A methionine projects from a strand of the target, a DUF1905 domain-containing protein from Actinomycetes, and meets the opening loop and first helix of a 69-residue minibinder. All structures here are computed, and each effect comes from comparing predicted interfaces rather than from measurement.

Target: MRFSAELESSGKNTAGFEVPESIVEELGGGKHSKIEAKVNGYVFRTSIASMGGRYLFGMSADRRKESGVVVGQVYDVEIALDTAPREVDVPEDFAEALDNDPAAKAFWETLSYSNRSWHTLQVAGAKKPDTRAARIGKSVAMLREGRAR

Starting binder: SLVSFEAALEFFQMWVEGGGSEMDPDGWRTELMREIYHSFSPEERQRIREEFEGESPELEDLLEEWDQQ

That methionine is the target's M51, touched by binder V3 and F11. The binder's following loop runs past target H32, K34, R63 and R86, and its second helix lies against the target's loop from S10 to T14. Each mutant carries substitutions in the binder and is compared with the baseline, the best design so far.

E22→T leaves predicted binding about the same. In the baseline, this loop glutamate forms a salt bridge with target K34 and a backbone hydrogen bond to target R86. Threonine rests against target S117 instead, and binder M23 loses its contacts too. The salt bridge appears dispensable, and the baseline stays.

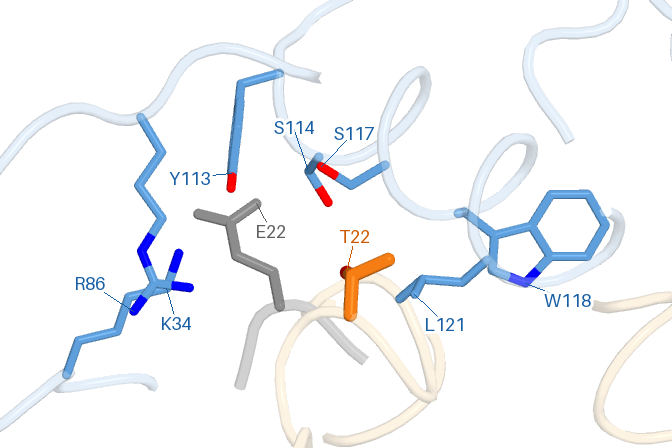
E22→T near target K34, R86 and S117, with the old side chain in gray, the new one in orange and target residues in blue. Each close-up shows one of several predicted models, with close polar atoms joined by dashes; the text follows the consensus of the predictions, so the two can differ.

E31→Y is expected to reduce affinity sharply. The glutamate, in the second helix, lies against target T14, while the tyrosine mutant has no reliable placement. A bulky ring may fit poorly beside this loop, though that modest contact hardly explains so large a loss.

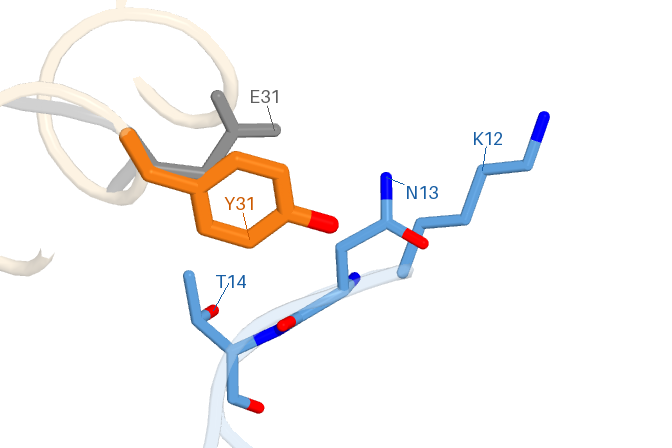
E31→Y, overlaid on the baseline pose, beside target K12, N13 and T14.

With E22→R, the modelled interface is essentially unchanged in quality. The charge reversal gives up target K34 and R86, and the arginine only grazes target L121. The binder shifts, bringing its A7 against target M51 and detaching its M23. This rearrangement may offset the losses, but the substitution is not kept.

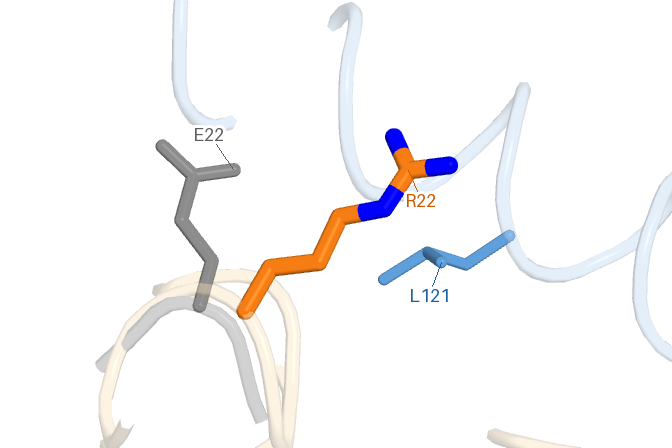
E22→R near target L121, with the old binder overlaid on the new pose.

Combining D26→W and R29→W makes predicted binding far weaker. D26, in the loop, forms a hydrogen bond with target S60 and a salt bridge with target R63. R29, in the second helix, hydrogen-bonds to target S47 and the backbone of I48. Tryptophans bring bulk and no charge to these polar sites, and the binder finds no dependable pose. Either substitution could be responsible.

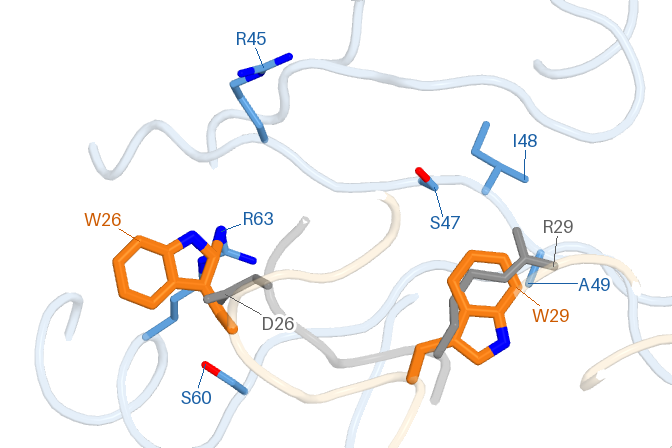
D26→W and R29→W with target S47, I48, A49, S60 and R63.

The modelled interface deteriorates severely with E35→Y plus E58→F. From the second helix, E35 hydrogen-bonds to target T14 and the backbone of K12 and N13. A carboxylate can gather several donors from such a loop, which tyrosine cannot readily imitate. Binder E58, in the fourth helix, has no lasting target contact, so position 35 is the likelier cause, although the mutant's pose is too uncertain to tell.

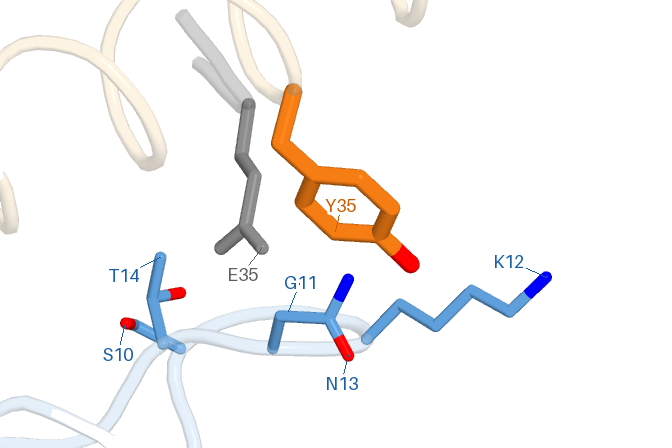
E35→Y at the target loop from S10 to T14.

F11→Y together with E22→V is expected to reduce affinity. In the first helix, tyrosine keeps the phenylalanine's contacts with target A49 and M51. Valine leaves target K34 and R86 for S114, S117 and W118. Binder M23 loses target H32 and K34, and binder W28 trades its contact with target T14 for a hydrogen bond to T46. Since position 22 tolerates other changes, the added hydroxyl may suit its nonpolar neighbours poorly, but valine is not ruled out.

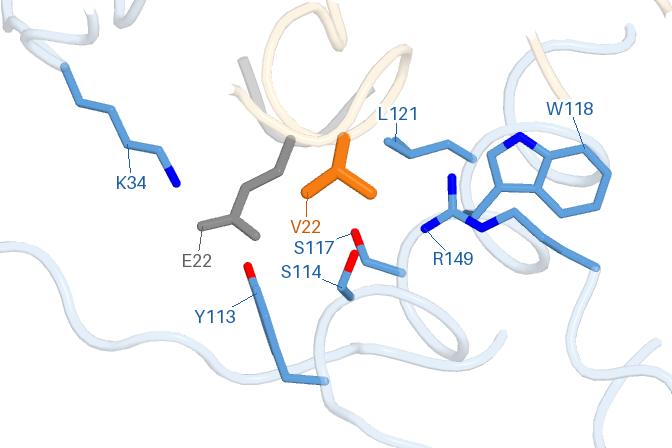
E22→V with target K34, S114, S117 and W118.

Predicted binding is much weaker for the mutant carrying P25→N and W28→L, which cannot be placed with confidence. The loop proline normally leans on target R86. W28, in the second helix, spreads over target T14, L56, F57 and G58 and hydrogen-bonds to the backbone of A15. Leucine offers neither the broad ring nor its hydrogen bond donor, and losing proline may also loosen the loop.

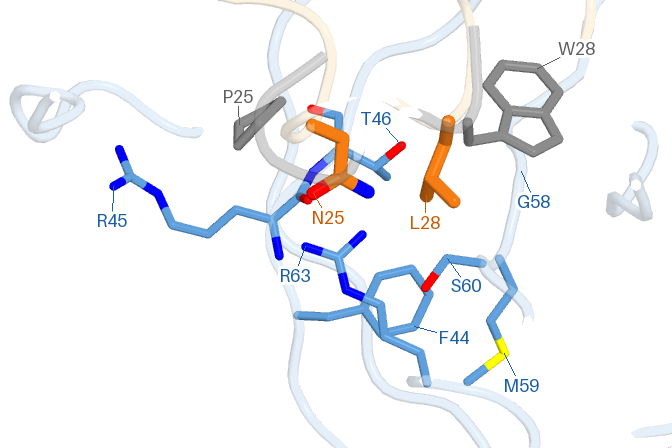
W28→L and P25→N, overlaid on the baseline pose, near target R45, T46, G58 and S60.

P25→Q with E35→Y makes the modelled interface deteriorate. Glutamine replaces the rigid proline beside target R86, while tyrosine removes the carboxylate that holds target K12, N13 and T14. No trustworthy pose emerges, and the two effects cannot be separated.

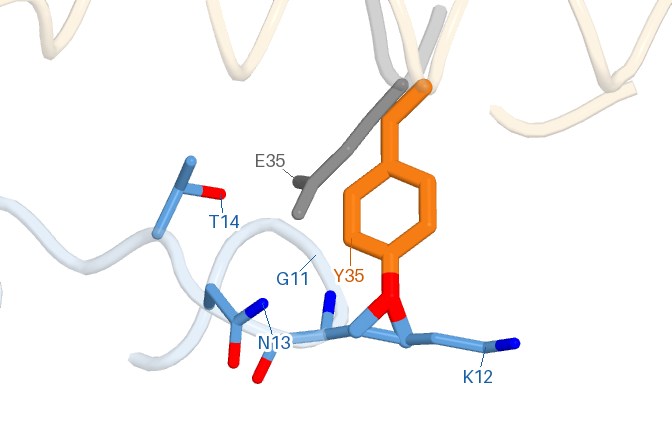
E35→Y beside target G11, K12, N13 and T14.

Pairing G19→A with E35→Y also gives weaker predicted binding and an unresolved pose. G19 sits in the binder's loop without a consistent target contact, though alanine could restrict its backbone. The tyrosine is common to several weakened mutants, which points to the glutamate's hydrogen bonds as important without isolating their effect.

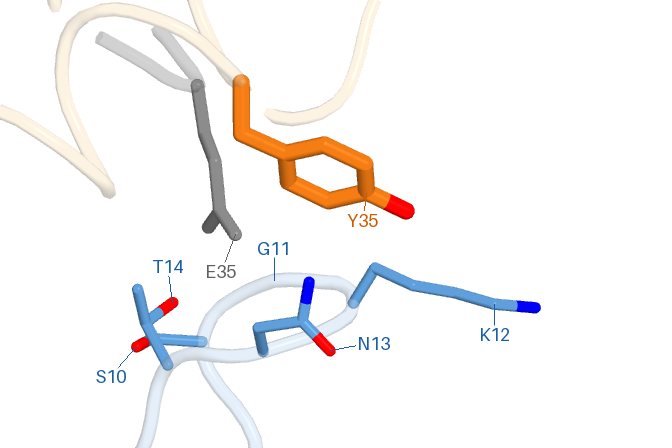
E35→Y with target S10, G11, K12, N13 and T14.

S21→K and E35→P are together expected to reduce affinity greatly. The loop serine only brushes target Y113. Proline cannot reproduce the glutamate's bonds to the target loop and may distort the second helix, though the lysine could contribute as well. The model offers no firm placement.

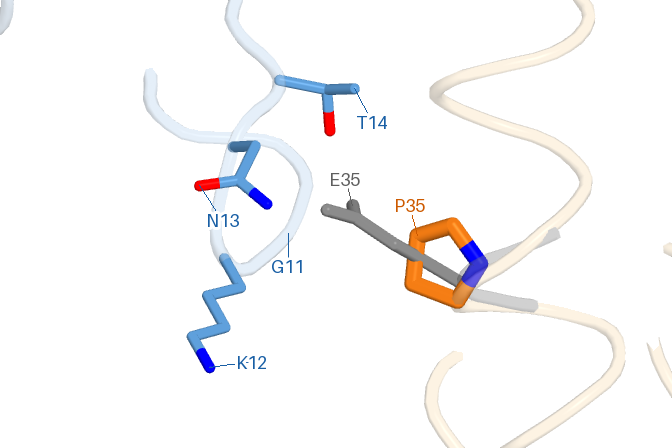
E35→P, overlaid on the baseline pose, beside target G11, K12, N13 and T14.

On its own, W28→T makes predicted binding far weaker and leaves the pose undetermined. Threonine is presumably too small to cover target L56, F57 and G58 or reach the backbone of A15. Here the loss belongs to position 28 alone, which supports the tryptophan's role as an anchor.

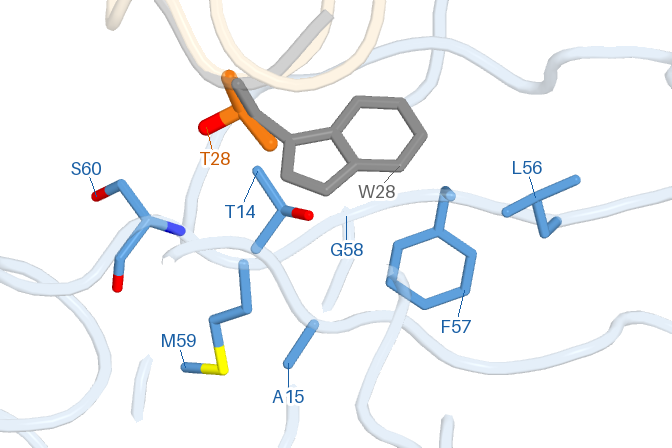
W28→T, overlaid on the baseline pose, with target T14, A15, L56, F57 and G58.

The modelled interface deteriorates drastically under F11→K and G19→R. Lysine puts a charge where phenylalanine meets the nonpolar target A49 and M51, and arginine takes flexibility from the loop. Both add positive charge facing a site already rich in lysine and arginine. Without a credible pose, these explanations remain inferences.

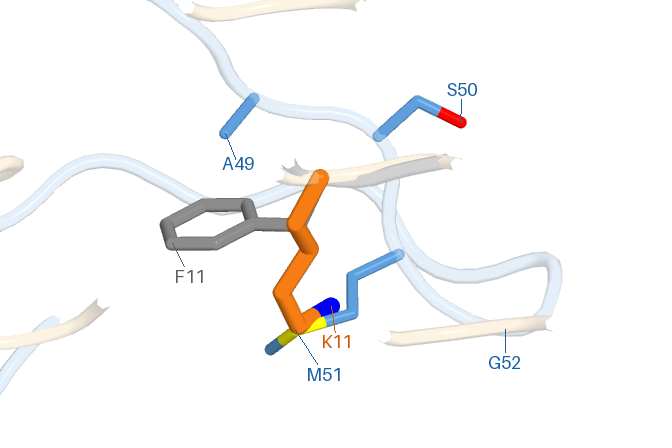
F11→K, overlaid on the baseline pose, with target A49, S50, M51 and G52.

E31→R is expected to lower affinity steeply, and the binder again lacks a settled position. The glutamate's only steady partner is target T14. Arginine and tyrosine both add size and remove negative charge, so either property may matter, but the contacts do not say which.

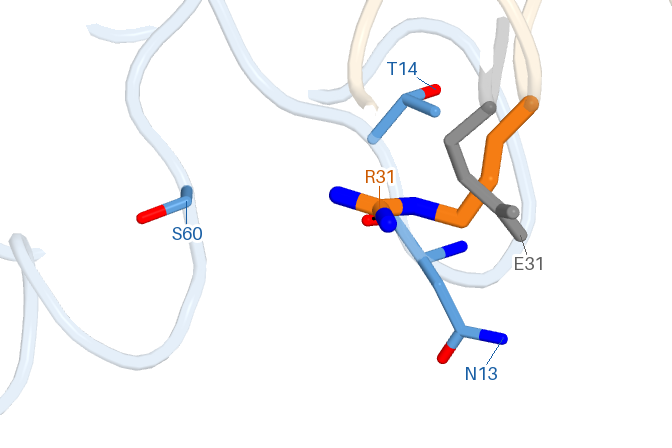
E31→R near target N13, T14 and S60.

L32→F makes predicted binding stronger. In the second helix, leucine touches target S10 and T14. Phenylalanine keeps both and reaches target M51, whose flexible, sulfur-bearing side chain suits an aromatic ring. Binder L2 also gains contact with target G11, binder A7 with M51, and binder M23 with S47. The larger ring probably fills space between the target's loop and strand, and this mutant becomes the baseline.

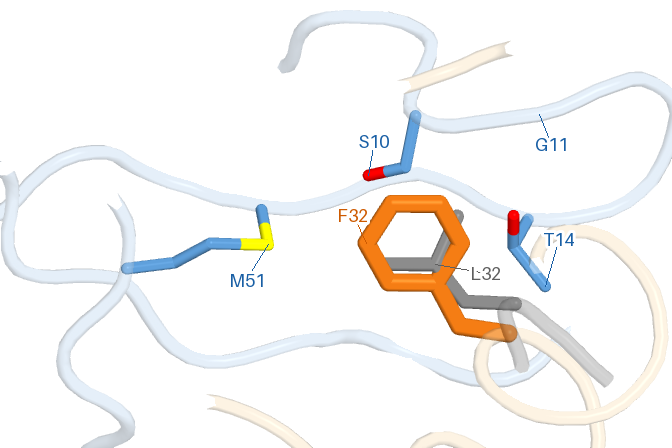
L32→F with target S10, G11, T14 and M51.

Adding A7→D and M14→N, both in the first helix, is expected to enhance affinity. Aspartate keeps the alanine's contact with target M51 and adds a hydrogen bond to the backbone of G52. The binder's methionine lies against target K31, H32, A49 and S50, whereas asparagine retains H32 and hydrogen-bonds to S50 and its backbone. Binder E10 loses its bond to target S50, while binder M23 gains one between its backbone and that of target S47. Short polar side chains seem to suit this strand's exposed bonding groups, although neither earns the credit alone. Both join the baseline.

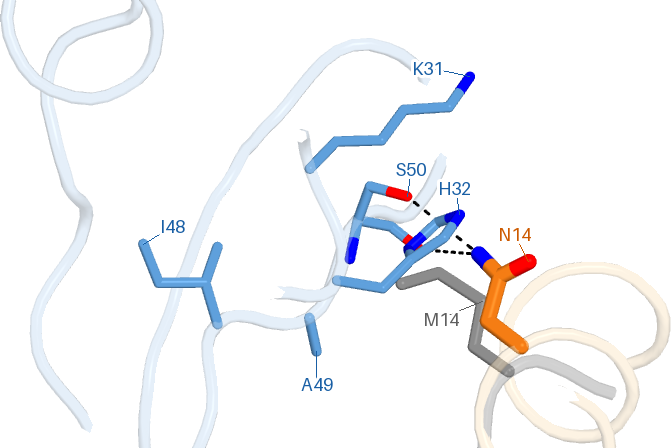
M14→N with target K31, H32, A49 and S50.

With M23→F and R29→H, the modelled interface improves. Like the loop methionine, phenylalanine touches target H32, K34 and S47 and hydrogen-bonds through its backbone to S47 and R86, although the backbone-to-backbone bond disappears. Histidine gives up the arginine's bond to target S47 and scarcely reaches A49. Binder E10 regains target S50, binder N14 meets A49, and binder E22 sits less closely against K34. A rigid ring may fit better at position 23, or a shorter residue at 29 may let the binder settle; the contacts do not decide. Both substitutions are kept.

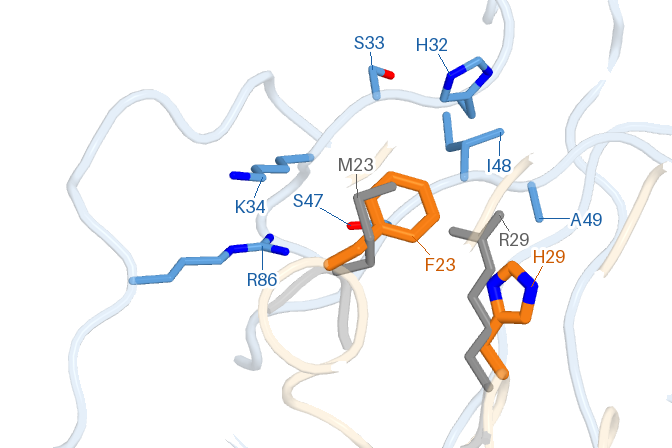
M23→F and R29→H with target H32, K34, S47, A49 and R86.

The best design carries A7→D, M14→N, M23→F, R29→H and L32→F. Its interface is modelled with confidence, and its predicted binding is far stronger than that of the starting binder.

Final binder: SLVSFEDALEFFQNWVEGGGSEFDPDGWHTEFMREIYHSFSPEERQRIREEFEGESPELEDLLEEWDQQ

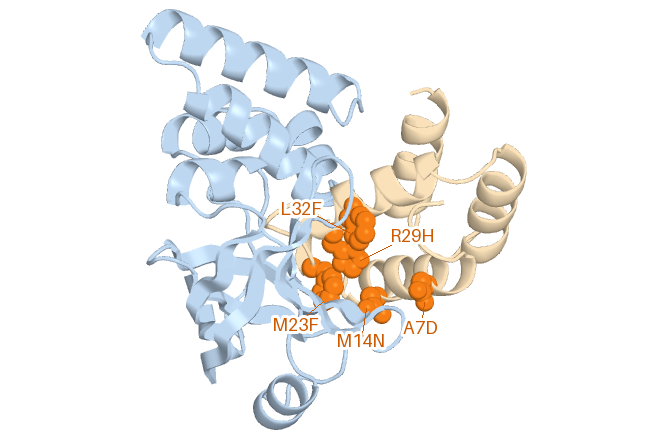
The whole final complex, with the target in pale blue, the binder in pale orange and side chains that differ from the start as orange spheres.

For this target, the predictions favor a tryptophan at binder position 28, covering target L56 to G58, and a phenylalanine at 32, spanning target T14 and M51. They also favor keeping glutamate at 31 and, with less direct evidence, glutamate at 35 for the target's loop, phenylalanine at 11 beside target M51, and proline at 25 with aspartate at 26 near target R86 and R63. Short polar residues at 7 and 14, bonding to target G52 and S50, are favored as a pair, as are phenylalanine at 23 and histidine at 29. Position 22 tolerates threonine or arginine despite its salt bridge. The predictions argue against shrinking residue 28 or placing tyrosine or arginine at 31 and, from combined substitutions only, against tyrosine or proline at 35, tyrosine or lysine at 11, and paired tryptophans at 26 and 29.